# A helical minibinder against a Bacillales sigma factor

The target is a sigma factor from Bacillales, possibly a single domain of it. Its site is largely helical, with an acidic patch beside a stretch of aromatic and aliphatic side chains. The binder, 90 residues long, meets it with its second and third helices.

Target sequence: MNIKLGLVARAKAGDSDAFQMLIHQEKANLYKMAFVYTRNEDDALEVFQETVYKALISISTLKDDQYVTTWLTRVLINTSVQHRGSGLSFRGLV

Starting binder: MDELDRLIKKIKKTLNKSTSPADIKFLKSLLRLLKRLQKKAKKKIEKRHKKIWKITIKIAAELIMDMLEYFKEKNKKKKKKKKKKKKKKK

The predicted pose of the binder on its target:
């Protein structure tokens, strides 16, 4: 029985308690990663919160529950890049 | 009075006990993060997003609590290590 996979399945079905338990397991690494990209605590917290928000609304789209950590990491990296690029117009870099 | 106010009080109490400039800087950074979180909690949020942001704010507060607890444990180990060094030099 994989407790993490059970939490992912419940979170995808809209169980917010399961989602919170899942994020509890990931939050230290997600914040550390956000800090690597933003280089300061205030921006890292902002990126972390936005990552959690995006994950909550979109976890139902996760195709393979085994990759939830990789998926959360991708959401965080995309959020961090978007956050850093806000002063440089992210849209204009294509 | 809620979880954010309780956490602010805990950090201020720990800050009052701290004498190291590095420890004071770290604890002040935790207070700064909490004030940002309080500001976000007071922002106007559409009804459909209110529940989602409430969960997000709760998770961020738990992260800051973990940082404070790690700081307290690190300082306990630091004090014990310093006490051990004193005994060895006798």
């Amino acid at each position: 029985m994989n407790i993490k996979l059970g939490l992912v399945a419940r979170a995808k079905a809209g169980d917010s308690d399961a989602f919170q338990m899942l994020i509890h397991q990931e939050k230290a690494n997600l914040y550390k990663m956000a800090f690597v990209y933003t280089r300061n605590e205030d921006d890292a917290l902002e990126v972390f919160q936005e990552t959690v928000y995006k994950a909550l609304i979109s976890i139902s789209t996760l195709k393979d529950d085994q990759y939830v950590t990789t998926w959360l990491t991708r959401v965080l990296i995309n959020t961090s890049v978007q956050h850093r690029g806000s002063g440089l117009s992210f849209r204009g870099l294509v | 009075m809620d979880e954010l106010d309780r956490l602010i009080k805990k950090i201020k109490k720990t800050l009052n006990k701290s004498t190291s400039p590095a420890d004071i800087k770290f604890l002040k950074s935790l207070l700064r993060l909490l004030k940002r979180l309080q500001k976000k909690a007071k922002k106007k949020i559409e009804k459909r997003h209110k529940k989602i942001w409430k969960i997000t704010i709760k998770i961020a507060a738990e992260l800051i609590m973990d940082m404070l607890e790690y700081f307290k444990e690190k300082n306990k180990k630091k004090k014990k290590k310093k006490k051990k060094k004193k005994k060895k030099k006798k």

All structures and binding effects here come from computation rather than measurement. Each variant is built on, and compared with, the best design so far, called the reference.

## The acidic patch and the central helix

How would you categorise changing binder arginine 32 to lysine and leucine 37 to alanine: affinity-enhancing, reducing or neutral?

Prediction: strongly affinity-reducing. Arg32 forms salt bridges with target Glu41 and Asp42, while Leu37 only grazes target Gln49. The variant has no reliable pose. Lysine keeps the charge but lacks arginine's broad hydrogen-bonding head, and alanine may weaken packing; either could matter.

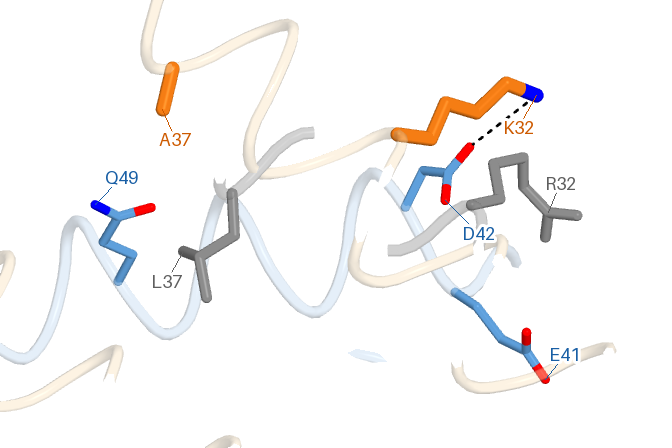
Arginine 32 to lysine and leucine 37 to alanine near target Glu41, Asp42 and Gln49, with old side chains gray, new ones orange and target residues blue. Throughout, dashed lines are the polar contacts of just the one model drawn; the text follows the consensus of the predictions, so the two can differ.

Suppose someone claims that lysine 40 to alanine with leucine 63 to aspartate makes a better binder. Do you agree?

Prediction: disagree; it binds far worse. Lys40 pairs with target Glu46 and hydrogen-bonds to Gln49, and Leu63 rests against target Lys27, Tyr31 and Phe48. No dependable placement emerges, plausibly because polar links vanish while a charge arrives beside aromatic rings.

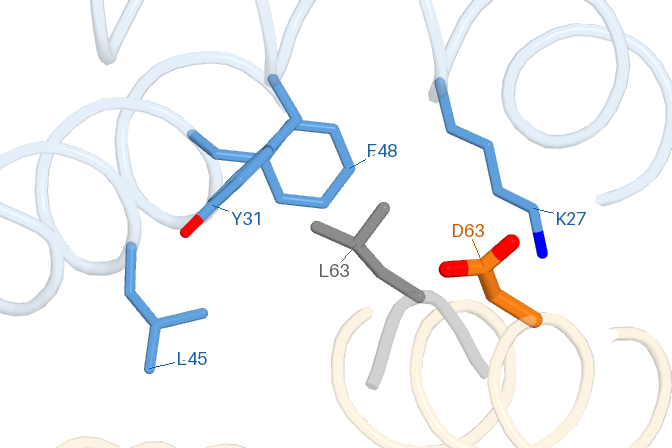
Leucine 63 to aspartate, with target Lys27, Tyr31, Leu45 and Phe48.

Can you tell how binding shifts, if at all, with lysine 40 to glutamine, threonine 56 to valine and methionine 67 to lysine?

Prediction: it shifts upward. Gln40 hydrogen-bonds to both target Glu46 and Gln49, giving up the salt bridge. Val56 keeps threonine's contacts with target Gln49 and Val52 and adds Tyr53, while Lys67 only brushes the target Tyr31 that methionine lay against. Replacing a hydroxyl with a methyl at 56 may suit these greasy neighbours, but the credit is shared. This variant becomes the reference.

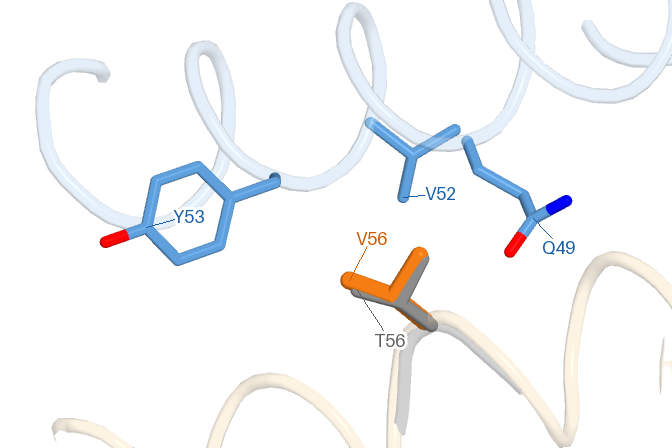
Threonine 56 to valine, with target Gln49, Val52 and Tyr53.

What happens to binding with leucine 33 to threonine and lysine 58 to tyrosine?

Prediction: it likely goes down. Leu33 packs against target Glu41, which the shorter threonine hardly reaches. Tyr58 loses lysine's hydrogen bond to target Gln20 and finds no lasting partner. Both losses may contribute.

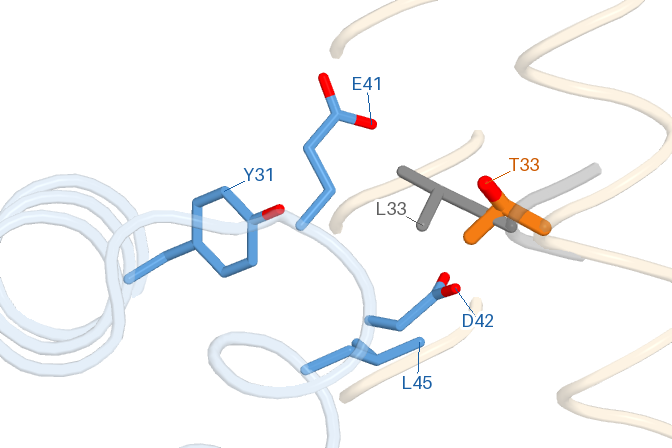
Leucine 33 to threonine, with target Tyr31, Glu41, Asp42 and Leu45.

Consider arginine 36 to glutamate, histidine 49 to isoleucine and leucine 63 to phenylalanine. Do they raise, lower or preserve binding?

Prediction: they lower it sharply. In the reference, Arg36 pairs with target Asp42, His49 hydrogen-bonds to target Tyr53, and Leu63 lies by the target's aromatic rings. The variant finds no convincing pose. Charge repulsion, a lost hydrogen bond and crowding are all possible causes.

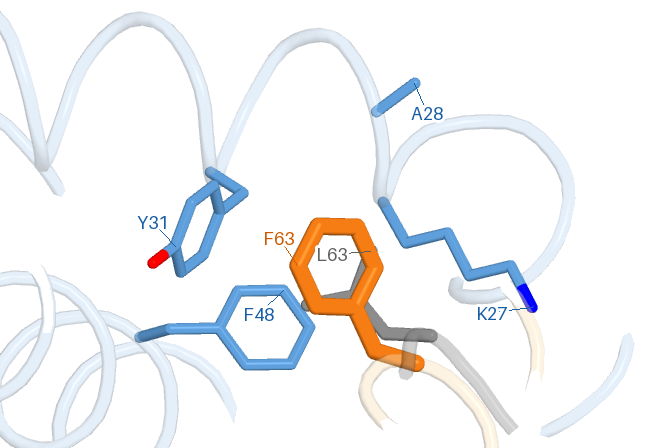
Leucine 63 to phenylalanine, with target Lys27, Ala28, Tyr31 and Phe48.

Where does arginine 32 to glutamine with alanine 60 to tyrosine belong: affinity-enhancing, reducing or neutral?

Prediction: strongly affinity-reducing. Glutamine cannot keep the salt bridge to target Asp42, and Ala60 sits against target Phe48, where a ring may not fit. With the pose uncertain, both explanations remain inferences.

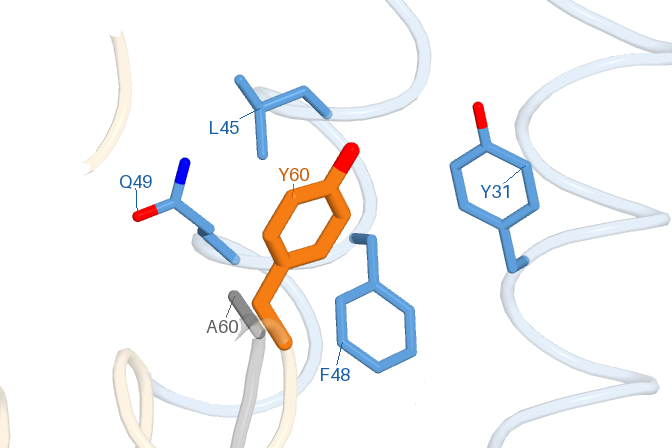
Alanine 60 to tyrosine, with target Tyr31, Leu45, Phe48 and Gln49.

## The binder's loop and its neighbouring helices

The claim is that lysine 44 to proline with glutamate 62 to aspartate improves on the reference. Agree or disagree?

Prediction: agree, it binds better. Pro44 gives up lysine's links to target Gln49 and Glu50, and position 62 skims target Lys27 before and after. Meanwhile, binder Arg36 gains a salt bridge to target Glu46 and a hydrogen bond to the backbone of Asp42. Proline may stiffen the loop helpfully, though the changed residues' own contacts do not explain the gain. Both changes carry forward.

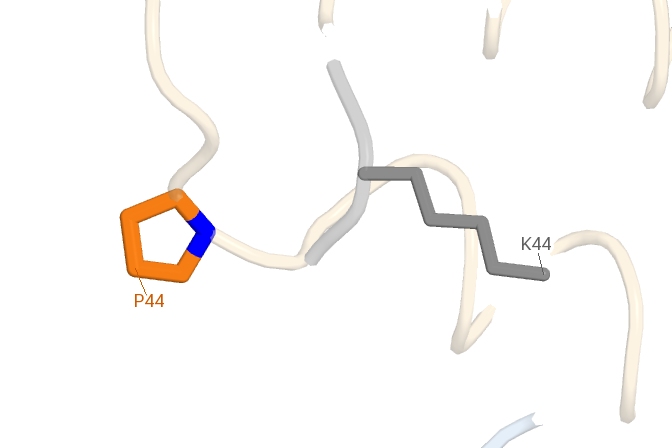
Lysine 44 to proline, with the old binder laid onto the new pose and no target residue near enough to draw.

Could you say which way binding moves, if at all, with tryptophan 53 to valine?

Prediction: it moves far upward. Binder Trp53 touches only target Phe90, whereas valine packs against Phe90, Leu93 and Val94. Binder Gln40 and Lys43 also reach target Val94, the lysine hydrogen-bonding to its backbone. The smaller side chain seems to let the target's C-terminal end settle in. This single change gives the new reference.

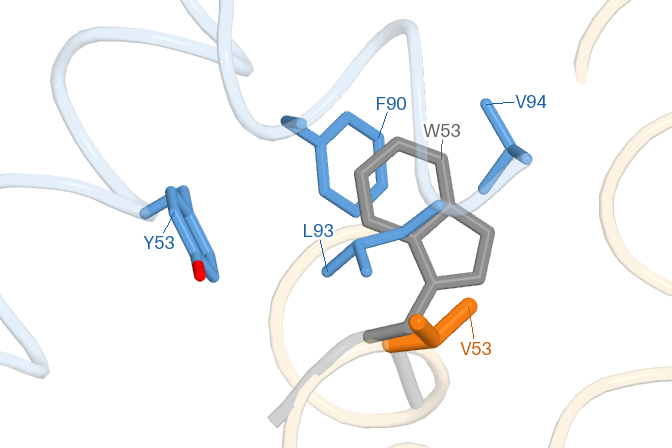
Tryptophan 53 to valine, with target Tyr53, Phe90, Leu93 and Val94.

What becomes of binding with leucine 33 to glycine and glutamine 40 to alanine?

Prediction: it likely falls. Leu33 covers target Glu41, Asp42 and Leu45; glycine retains only a faint touch on Leu45 and may loosen the helix. Ala40 still meets target Val94 but cannot hydrogen-bond to Gln49.

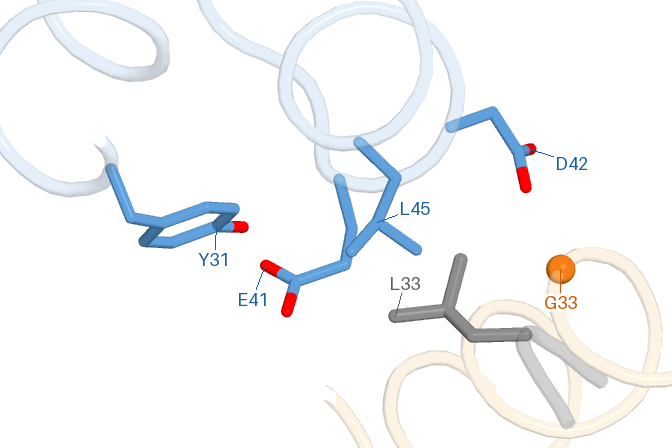
Leucine 33 to glycine, with target Tyr31, Glu41, Asp42 and Leu45.

Take isoleucine 45 to proline and lysine 80 to leucine. Is binding raised, lowered or preserved?

Prediction: lowered. Either residue at 45 just grazes target Leu93, and neither at 80 holds a contact, so the interface offers no explanation. A second proline beside Pro44 might constrain the loop awkwardly.

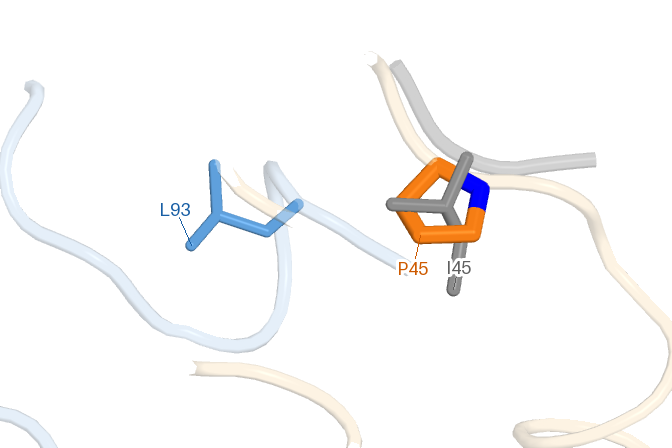
Isoleucine 45 to proline, with target Leu93.

## The third helix and the interface margins

How would you class valine 56 to leucine with isoleucine 59 to glutamine: affinity-enhancing, reducing or neutral?

Prediction: strongly affinity-reducing. Leu56 gains a backbone hydrogen bond with target Gln49 but loses Phe90. Gln59 hydrogen-bonds to target Gln20 but loses isoleucine's packing on Phe19 and Phe48, and the whole pose shifts. The new hydrogen bonds apparently cannot repay the lost hydrophobic fit.

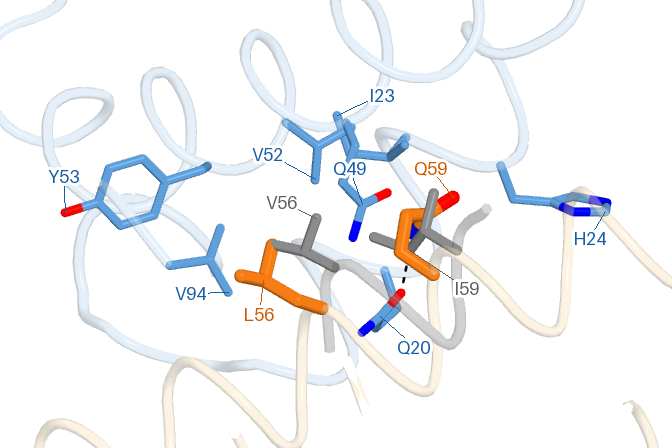
Valine 56 to leucine and isoleucine 59 to glutamine, with target Gln20, Ile23, His24, Gln49, Val52, Tyr53 and Val94.

Would you agree that isoleucine 52 to lysine with lysine 83 to alanine makes a better binder?

Prediction: disagree; it is about equal. Lys52 keeps isoleucine's contacts with target Tyr53 and Leu56 and adds Ile57, probably through its long hydrocarbon stem. Binder Val53 loses target Val94, and position 83 stays out of contact. The reference stands.

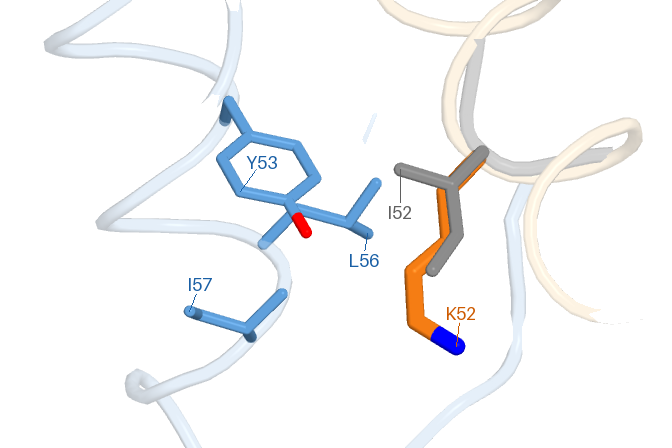
Isoleucine 52 to lysine, with target Tyr53, Leu56 and Ile57.

Can you tell whether binding shifts with isoleucine 52 to lysine and isoleucine 55 to threonine?

Prediction: it hardly shifts. Lys52 behaves as before, and Thr55, branched like isoleucine, keeps the packing on target Gln20 and Leu56. Neither change is retained.

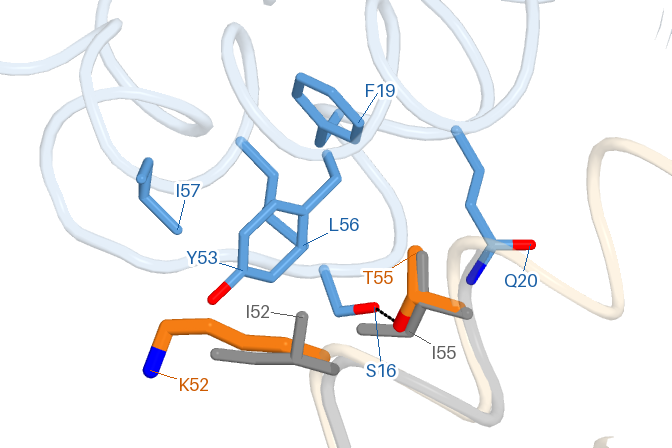
Isoleucine 52 to lysine and isoleucine 55 to threonine, with target Ser16, Phe19, Gln20, Tyr53, Leu56 and Ile57.

What happens to binding with phenylalanine 26 to threonine, serine 29 to valine and lysine 86 to arginine?

Prediction: it likely stays put. None of the original residues holds the target steadily. Only Val29 gains a contact, with target Glu41, and that seems too peripheral to matter. The reference remains.

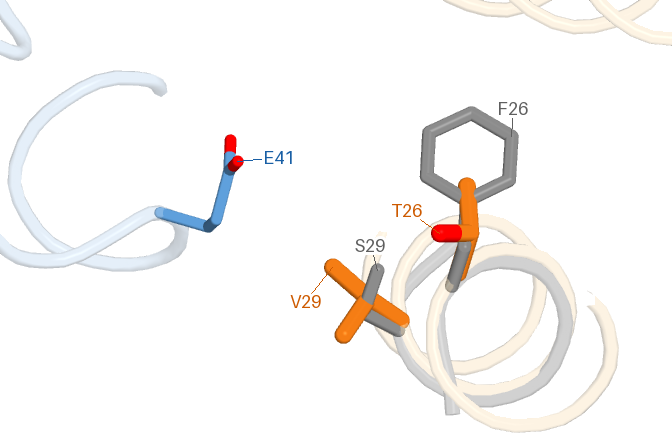
Phenylalanine 26 to threonine and serine 29 to valine, with target Glu41.

Consider isoleucine 55 to threonine, alanine 60 to lysine and leucine 63 to arginine. Do they raise, lower or preserve binding?

Prediction: they lower it greatly. In the reference, Ile55 meets target Gln20 and Leu56, Ala60 meets Gln49, and Leu63 meets Lys27, Tyr31 and Phe48. The variant has no trustworthy pose, perhaps because two long cations crowd a snug surface near target Lys27.

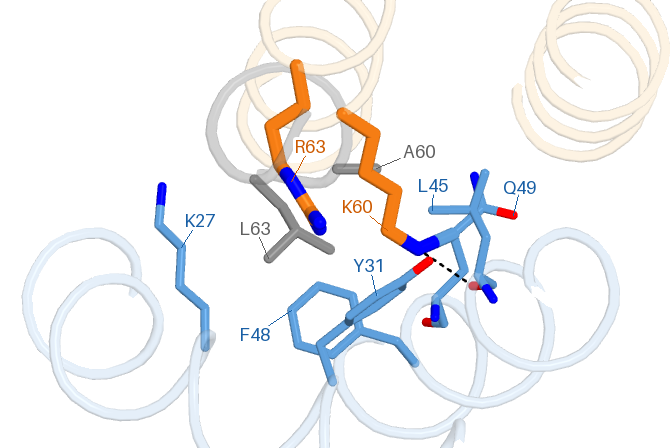
Alanine 60 to lysine and leucine 63 to arginine, with target Lys27, Tyr31, Leu45, Phe48 and Gln49.

And isoleucine 55 to threonine alone: affinity-enhancing, reducing or neutral?

Prediction: affinity-neutral. Threonine preserves the contacts with target Gln20 and Leu56, which points to position 60, 63 or both for the preceding loss. The reference keeps isoleucine.

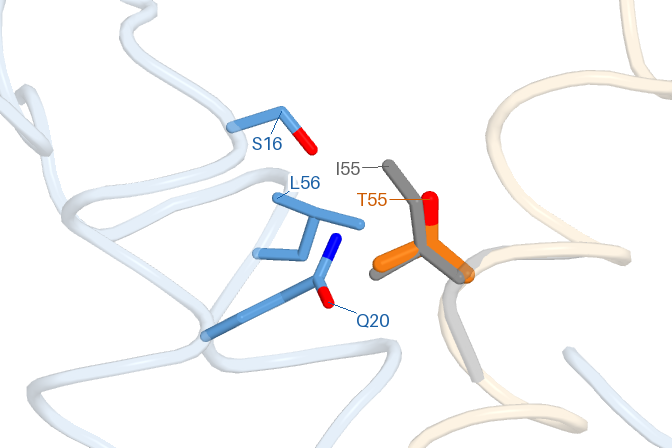
Isoleucine 55 to threonine, with target Ser16, Gln20 and Leu56.

## What the target wants

The best design carries Gln40, Pro44, Val53, Val56, Asp62 and Lys67. It is predicted to bind far better than the start, with a confidently modelled interface.

Final binder: MDELDRLIKKIKKTLNKSTSPADIKFLKSLLRLLKRLQKQAKKPIEKRHKKIVKIVIKIAADLIMDKLEYFKEKNKKKKKKKKKKKKKKK

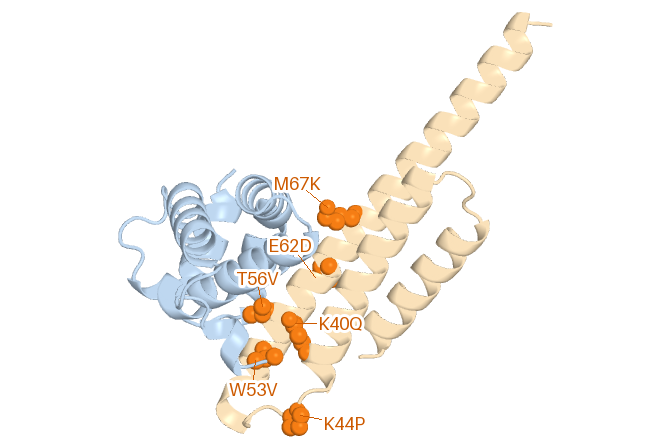
The whole final complex, target pale blue and binder pale orange, with side chains that differ from the start as orange spheres.

The predictions favor compact hydrophobic side chains along the binder's third helix. The clearest case is valine at 53, against target Phe90, Leu93 and Val94. Val56, Ile59, Ala60 and Leu63 continue that strip across target Tyr53, Phe48 and Tyr31. Bulkier or polar replacements there fare badly, though always in combination with other changes.

At the target's acidic patch, the predictions favor binder Arg32 and Arg36 facing Asp42 and Glu46, with Leu33 supplying packing and Gln40 hydrogen-bonding to target Gln49. Binder positions 52 and 55 tolerate lysine and threonine respectively, and the loop accepts proline at 44. The things to avoid appear to be crowding or charging the hydrophobic strip, removing the arginines and shrinking Leu33.